# Designing a nanobody against HapK

Our target is the bacterial REDY-like protein HapK: MPKEIILYNLKDAVTDEEYQRYCADKKGPLIKSLPSCNDFTLVRITGSQKGEIPYAYVGIVDVTSIEDWKRDASSEPFQGFLKEWIPMVKDFHILMGSEVYGR

Our starting nanobody, numbered sequentially like the target, is: QVQLQESGGGLVQAGGSLRLSCAASGRTSSIEAIGWFRQAPGKEREFVATVFILLDIKVYADFVKGRFTLSRDNAKNMVYLQMNSLKPEDTAVYYCGANGPGGNLLSAEEYDYWGQGTQVTVSS

Predicted structure:
């Protein structure tokens, strides 16, 4: 099962409270509505063994296929999401992976 | 190093169309996004559109309103901006930029490499 993984931080002016409200109201519902989305998990990192937390957030989307995801990512609703989301975040890395072990 | 070369600008009447090209060469495997920006005299570079290379995800500025479309030719390392229904306010120098990892790809300061620009002039 392919996964899209996004690691990122918030811009300094964006609080966790504001961002998590946005995620509950906008980001979460938008991503879960996409036909290619089998599941979406968003994690706020709260601790690090090294002490430093390099990325505050991890988003994981289980996708039906890369091709299906690219189609959904070109949609007008996704465009609207990106224009809102990109200005709120920094240091993001977009990763693709395959599930090796899961439920 | 990445080298970028824009082409396709010119003079066109309002309502007309132009196709801009951005040719990328050099160490292109390190590019995460290629974006188009524009700059009118006395203004800062304004975001137009960008494509995230890995997933081919495209983002357009609100003023585009479906008039401009990004496309790519991976075999030629080309990114195109098809500009339709052009208006006099679209008159500007159009630049393509490329970035390394991360950042706000709607902001010109997040792009590491730039072409020399191509002039688009839309007459009424």
């Amino acid at each position: 099962m392919p996964k899209e993984i996004i690691l990122y931080n918030l811009k300094d002016a964006v609080t966790d409270e504001e961002y998590q409200r946005y995620c509950a109201d906008k980001k979460g519902p938008l991503i879960k509505s996409l036909p290619s989305c089998n599941d979406f998990t968003l994690v706020r990192i709260t601790g690090s063994q090294k002490g430093e937390i390099p990325y505050a957030y991890v988003g994981i989307v289980d996708v039906t296929s890369i091709e299906d995801w690219k189609r959904d990512a070109s949609s007008e609703p996704f465009q609207g999401f990106l224009k809102e989301w990109i200005p709120m975040v920094k240091d993001f890395h977009i990763l693709m992976g395959s599930e090796v072990y899961g439920r | 190093q990445v080298q970028l070369q824009e082409s396709g600008g010119g003079l066109v009447q309002a309502g007309g169309s132009l196709r801009l090209s951005c040719a990328a060469s050099g160490r292109t495997s390190s590019i995460e996004a290629i974006g188009w920006f524009r700059q009118a005299p006395g203004k800062e570079r304004e975001f137009v559109a960008t494509v995230f290379i890995l997933l081919d995800i495209k983002v357009y500025a609100d003023f585009v309103k479906g008039r401009f479309t990004l496309s790519r030719d991976n075999a030629k390392n080309m990114v195109y901006l098809q500009m339709n229904s052009l208006k006099p306010e679209d008159t500007a120098v159009y630049y393509c930029g490329a970035n390394g990892p991360g950042g706000n790809l709607l902001s010109a300061e997040e792009y590491d490499y730039w072409g020399q620009g191509t002039q688009v002039t839309v007459s009424s």

Every structure and outcome here reflects a model's prediction of the interface rather than an experiment.

## 1. L54Y and L55I

We begin in the binder's CDR2 loop with L54Y and L55I, and predicted binding is essentially unchanged. Both original leucines rest on the target's Met96, and Leu55 also reaches its Glu4. Tyr54 finds no lasting partner, while Ile55 settles against HapK's Ile94, perhaps trading one greasy contact for another. The starting design remains our baseline.

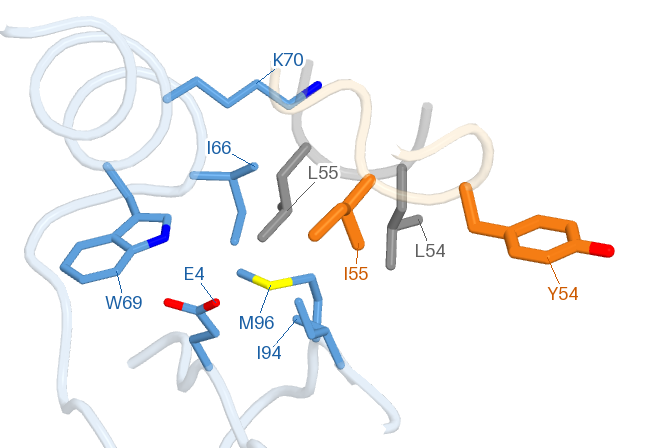
L54Y and L55I near Glu4, Ile94 and Met96, with old side chains gray, new ones orange and target residues blue. Here and below, any dashes link polar atoms that lie close in one sampled model; the discussion ignores those that don't recur across predictions.

## 2. L54V and L55M

With L54V and L55M, predicted binding again holds about level. The shorter Val54 only grazes the target, but flexible Met55 keeps HapK's Glu4 and Met96 and adds Ile94. This strand surface seems to accept several hydrophobic shapes. We keep the baseline.

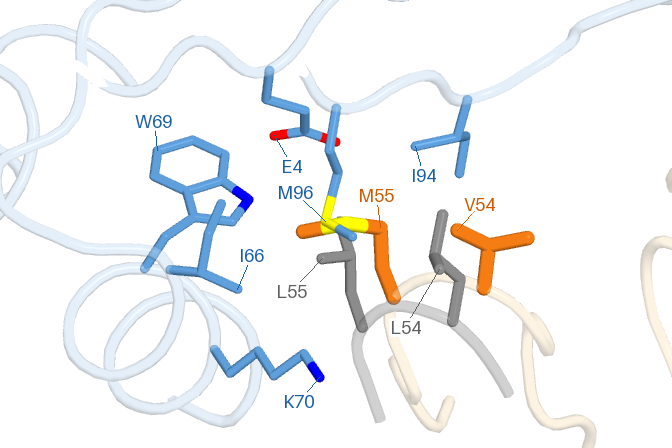
L54V and L55M beside the target's Glu4, Ile94 and Met96.

## 3. L54R and L55R

Now try L54R and L55R: predicted binding is reduced. The model cannot place this binder reliably, so we have no new contacts to read. Burying charges against HapK's Met96 is probably costly, even with its acidic Glu4 nearby.

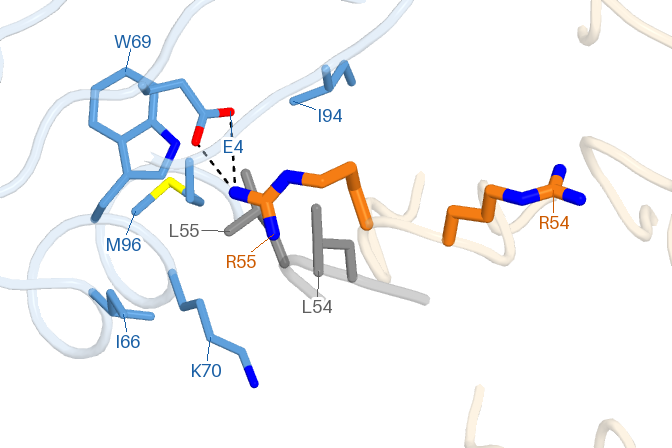
L54R and L55R, shown with the target's Glu4, Lys70 and Met96.

## 4. L55F and G103W

Pairing L55F with G103W in CDR3 leaves predicted binding about where it was. Phe55 spreads beyond the leucine's contacts onto HapK's Ile66, Trp69, Ile94 and Leu95, and the binder's Asp56 meets the target's Lys70. But the binder's Ile57, Val59 and Tyr60 lose helix contacts, which may cancel the gain. Trp103, like the glycine, only brushes HapK's Asp91 and Phe92. The baseline stands.

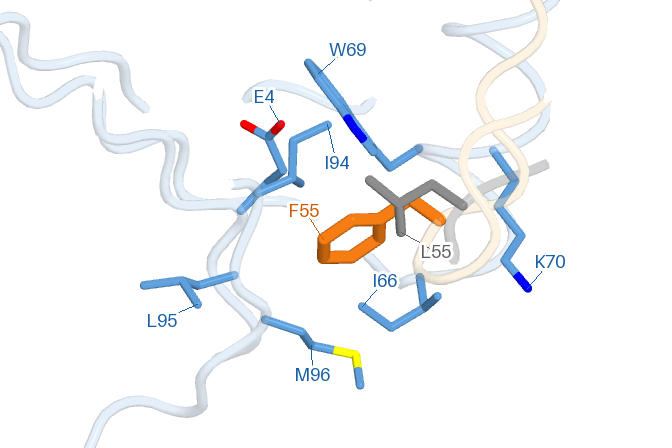
L55F among the target's Ile66, Trp69, Ile94, Leu95 and Met96.

## 5. F52L and N104D

Next come F52L in CDR2 and N104D in CDR3, and predicted binding is improved. Asn104 merely skims the target's Lys11, whereas negatively charged Asp104 forms a salt bridge with it. Leu52 keeps HapK's Phe92 but releases Ile86, which the binder's Val59 takes up as some other helix contacts fade. The salt bridge is an appealing explanation, though the mutations arrive together. Both enter the baseline.

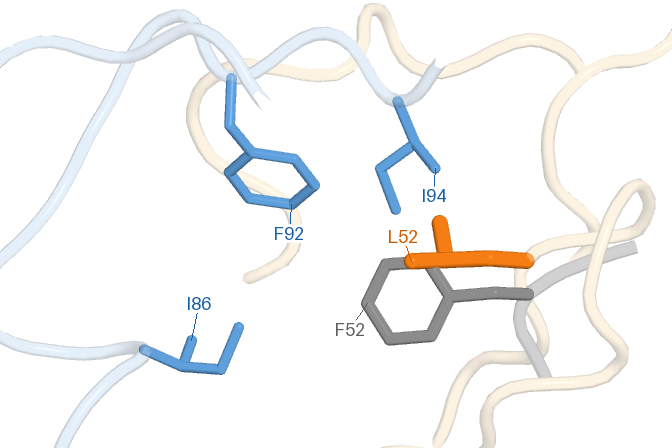
F52L next to the target's Ile86, Phe92 and Ile94.

## 6. I31L and Y111W

I31L in CDR1 and Y111W in CDR3 together improve predicted binding. Neither position touches HapK consistently, before or after, so contacts don't explain this gain. We carry both forward.

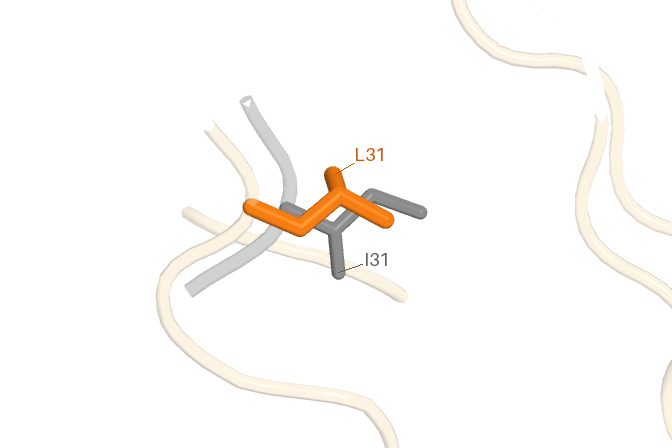
I31L, with no target residue near enough to draw.

## 7. L55Q and L106F

Take L55Q with L106F in CDR3, and predicted binding is sharply reduced. In the baseline, Leu55 covers HapK's Glu4, Ile94 and Met96, and Leu106 lies on its Ile86. The mutant has no dependable placement. A polar amide on a mostly greasy patch could be responsible, as could the bulkier ring.

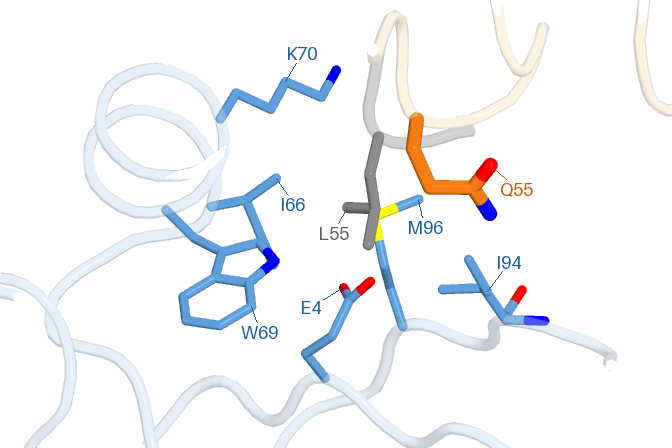
L55Q near the target's Glu4, Ile94 and Met96.

## 8. L52Y and L55E

For L52Y with L55E, we see a large reduction in predicted binding. Again the model settles on no convincing arrangement. Glu55 would bring a negative charge toward the target's own Glu4, and Tyr52 would add a hydroxyl where leucine meets HapK's Phe92. Both are plausible penalties, and we keep neither mutation.

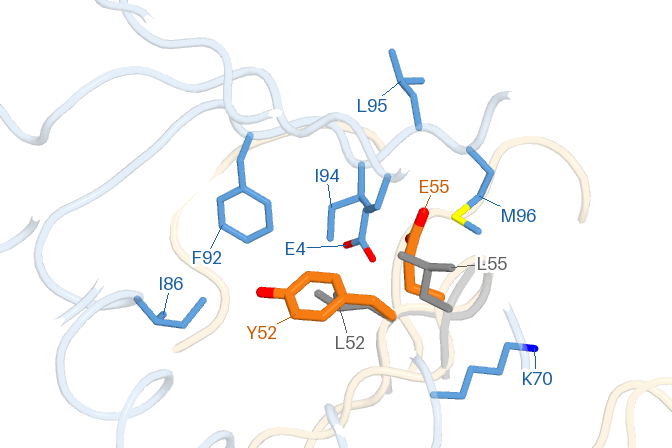
L52Y and L55E, with the target's Glu4, Phe92, Ile94 and Met96.

## 9. D104S and L105S

Here D104S and L105S put serines into CDR3, and predicted binding is greatly reduced. Ser104 gives up the salt bridge to HapK's Lys11, instead touching its Phe92 and hydrogen bonding to the Asp91 backbone. Ser105 loses the leucine's hold on the target's Ile86 and Phe92. The new hydrogen bond seems a poor exchange for charge pairing and hydrophobic packing.

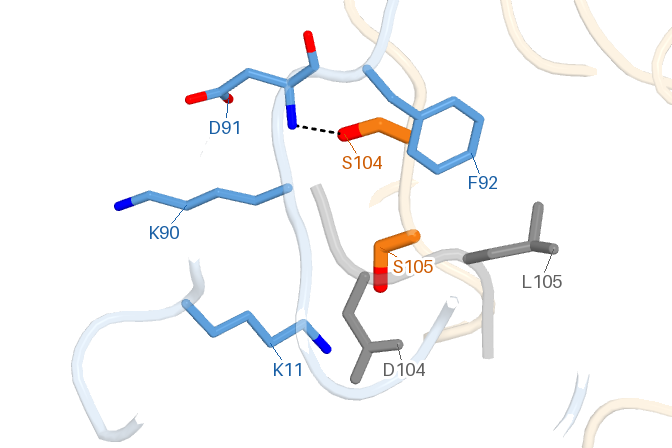
D104S and L105S near the target's Lys11, Asp91 and Phe92, with the old binder overlaid on the new pose.

## 10. D104N and S107T

D104N and S107T, both in CDR3, reduce predicted binding steeply. Asparagine has nearly aspartate's shape without its charge, and the salt bridge to HapK's Lys11 dwindles to a faint touch. The binder's Asp56 also leaves the target's Lys70. Position 107 has no steady contact either way, so the missing charge is the likelier cause.

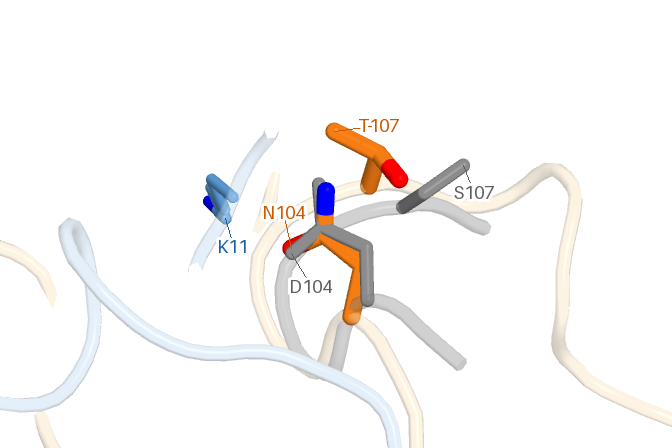
D104N and S107T, drawn with the target's Lys11.

## 11. S29F and L105I

When we combine S29F in CDR1 with L105I, predicted binding is reduced. Yet Ile105 still meets the target's Ile86 and Phe92, and position 29 stays clear of the interface. The contacts leave this loss unexplained.

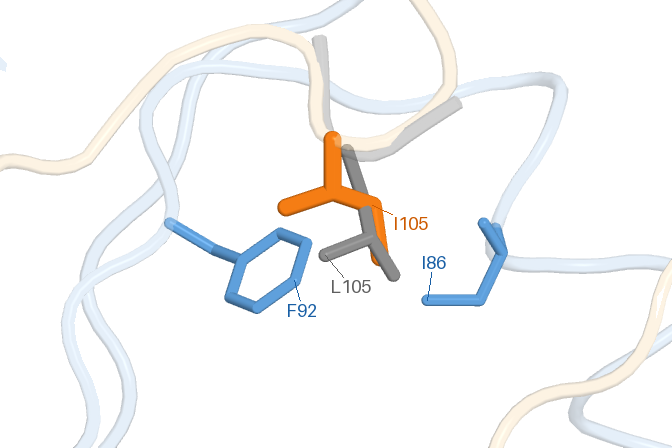
L105I beside the target's Ile86 and Phe92.

## 12. L54G and K58V

Back in CDR2, L54G and K58V leave predicted binding much reduced. In the baseline, Leu54 lies along HapK's Ile94, Leu95 and Met96, while the backbone of Lys58 hydrogen bonds to its Gln79. The mutant cannot be placed with confidence. Glycine removes the packing side chain and may loosen the loop, but valine could also contribute.

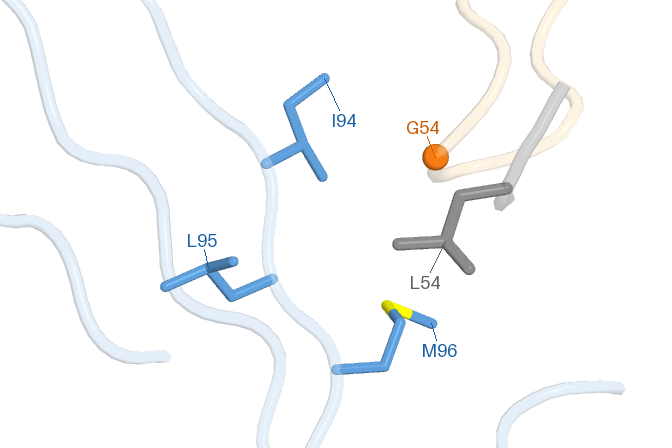
L54G alongside the target's Ile94, Leu95 and Met96.

## 13. I57V and D104K

Consider I57V in CDR2 with D104K: predicted binding is heavily reduced. No trustworthy complex emerges. Ile57 only skirts HapK's Ala73, Phe78, Leu82 and Ile94, so trimming it looks the milder change. More probably, the trouble is a positive charge facing the target's Lys11.

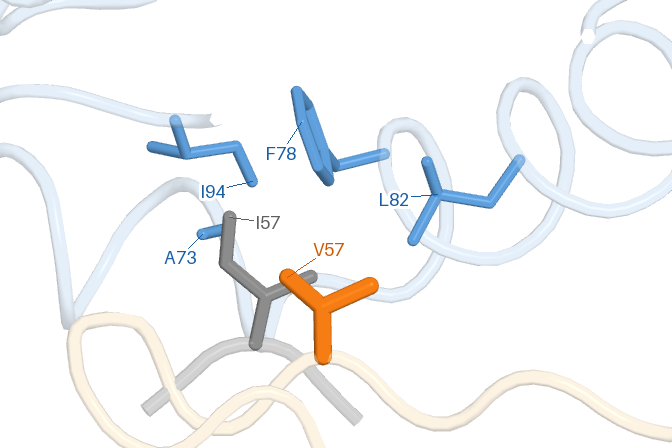
I57V near the target's Ala73, Phe78, Leu82 and Ile94.

## 14. L55I and K58T

L55I returns alongside K58T, and predicted binding is markedly reduced. Ile55 keeps HapK's Ile94 and Met96 but loses Glu4. Thr58 preserves the backbone hydrogen bond to the target's Gln79, and the binder's Ile57 gains contact with HapK's Ala73. These modest shifts hardly explain the drop. Since design 1 tolerates Ile55, threonine is a suspect, although the baseline has since changed.

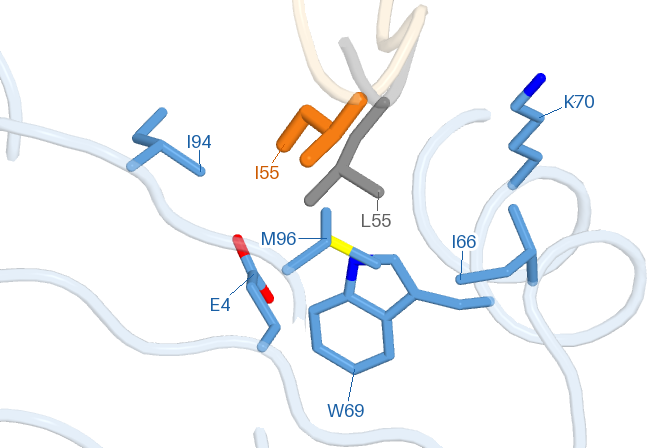
L55I, shown with the target's Glu4, Ile94 and Met96.

## 15. I53T and E110D

With I53T in CDR2 and E110D in CDR3, predicted binding is improved. Neither position engages the target steadily in either form, and the binder's Asp56 even loses contact with HapK's Lys70. An effect on loop shape is possible, but the contacts offer no reason. This becomes our baseline.

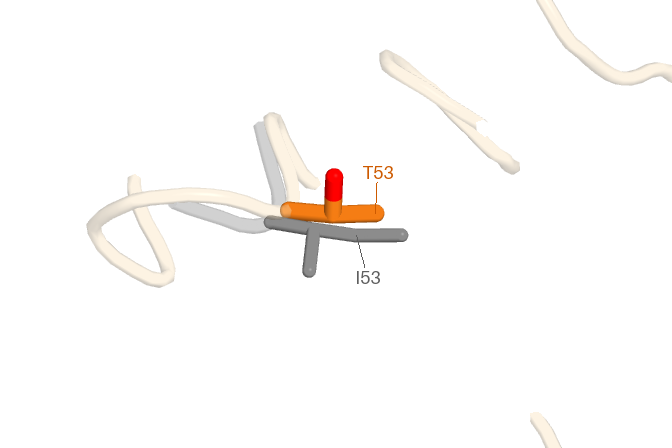
I53T, with no target residue within drawing range.

## 16. D104K and L106I

The CDR3 pair D104K and L106I brings a large reduction in predicted binding. Lys104 abandons the target's Lys11, as we would expect of like charges. Where Leu106 covers HapK's Ile86 and Pro87, Ile106 just grazes Ile86. The backbone hydrogen bond from the binder's Gly103 to the target's Asp91 also disappears.

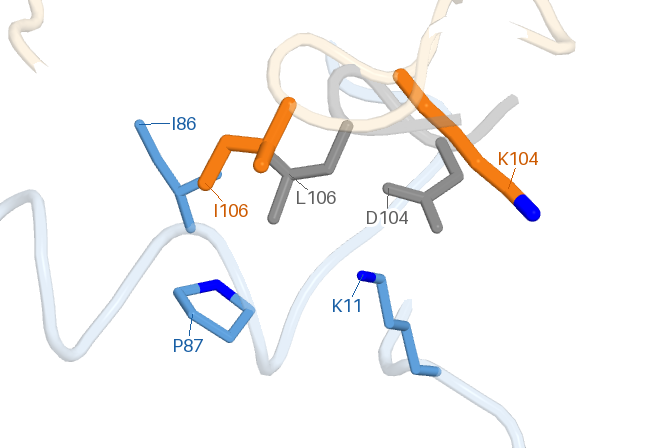
D104K and L106I near the target's Lys11, Ile86 and Pro87.

## 17. L52I and L106F

Under L52I and L106F, predicted binding is strongly reduced. Ile52 retains HapK's Phe92 but loses Ile94, and Phe106 retains its Ile86 but loses Pro87. The binder's Gly103 hydrogen bond and Asp104 salt bridge vanish too. A misfitting side chain may be displacing CDR3, even though both replacements are hydrophobic.

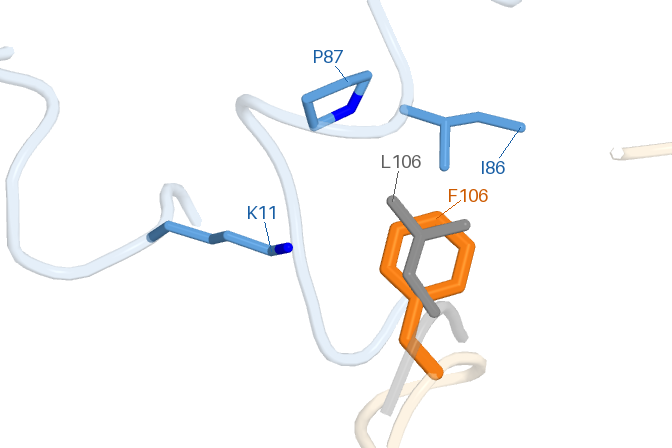
L106F with the target's Lys11, Ile86 and Pro87.

## 18. I57N and L106Y

Introducing I57N and L106Y reduces predicted binding considerably. Asn57 loses the isoleucine's light touch on HapK's Leu82 and Ile94, while the binder's Leu55 picks up the target's Lys70. Tyr106 meets HapK's Ile86 but misses Pro87. Isoleucine and phenylalanine miss it too, suggesting that leucine's shape suits this helix.

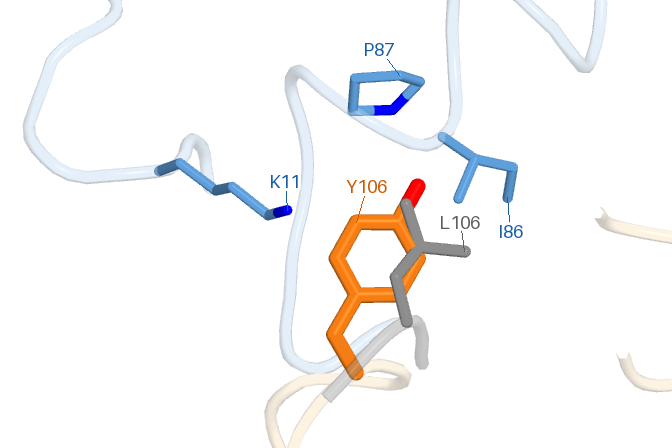
L106Y beside the target's Lys11, Ile86 and Pro87.

## 19. E32N and G103F

E32N in CDR1 and G103F leave predicted binding substantially reduced. Asn32 loses a marginal contact with HapK's His93, and Phe103 loses glycine's backbone hydrogen bond to its Asp91, though the binder's Asp56 regains the target's Lys70. Glycine may permit that close approach. Tryptophan is tolerated here in design 4, but that earlier baseline has no such bond to lose.

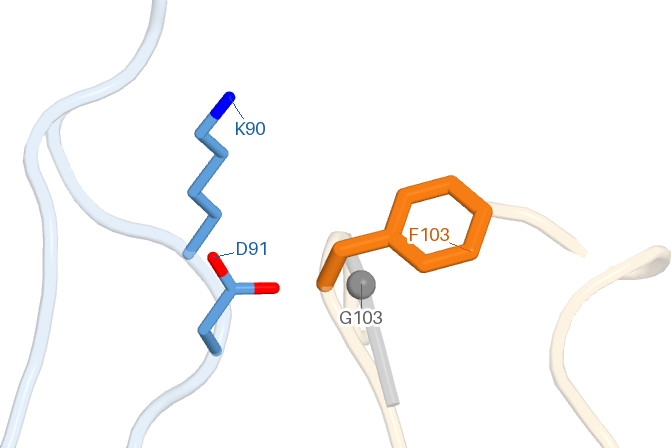
G103F near the target's Lys90 and Asp91.

## What the predictions favor

Our best is design 15, carrying I31L, F52L, I53T, N104D, E110D and Y111W. Its interface is confidently modelled, and predicted binding is greatly improved over the start.

Its sequence is: QVQLQESGGGLVQAGGSLRLSCAASGRTSSLEAIGWFRQAPGKEREFVATVLTLLDIKVYADFVKGRFTLSRDNAKNMVYLQMNSLKPEDTAVYYCGANGPGGDLLSAEDWDYWGQGTQVTVSS

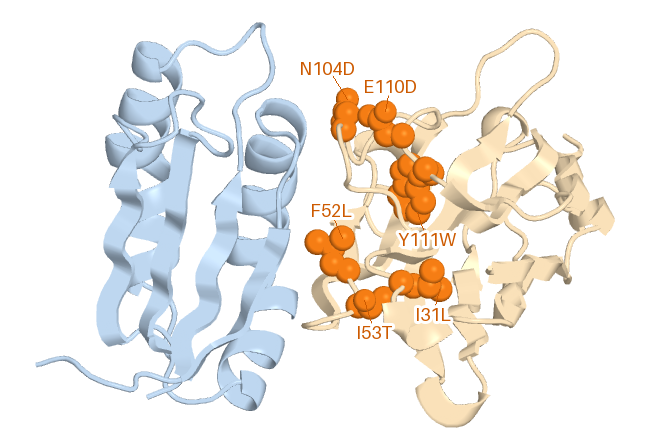
The final complex, with HapK pale blue, the nanobody pale orange and side chains that differ from the start as orange spheres.

So what does HapK want? The predictions favor hydrophobic cover on neighboring patches. The binder's Leu54 and Leu55 lie over the target's Ile94 to Met96 strand and nearby Ile66, where several nonpolar shapes can fit. The binder's Leu52, Val59, Leu105 and Leu106 cover HapK's Ile86, Pro87 and Phe92, where leucine seems the safest choice at 52, 105 and 106.

Around that core, they favor acidic binder residues facing target lysines: Asp104 with Lys11, and framework Asp62 with Lys83. They also favor keeping the binder's Gly103 and Lys58, whose backbones hydrogen bond to HapK's Asp91 and Gln79. Changes away from the interface can help, for reasons we cannot see.

Because the mutations come in pairs, individual blame remains an inference. Still, the predictions argue against arginine or glycine at binder position 54, polar or charged side chains at 55, aromatic rings at 106, and anything that removes or reverses the negative charge at 104.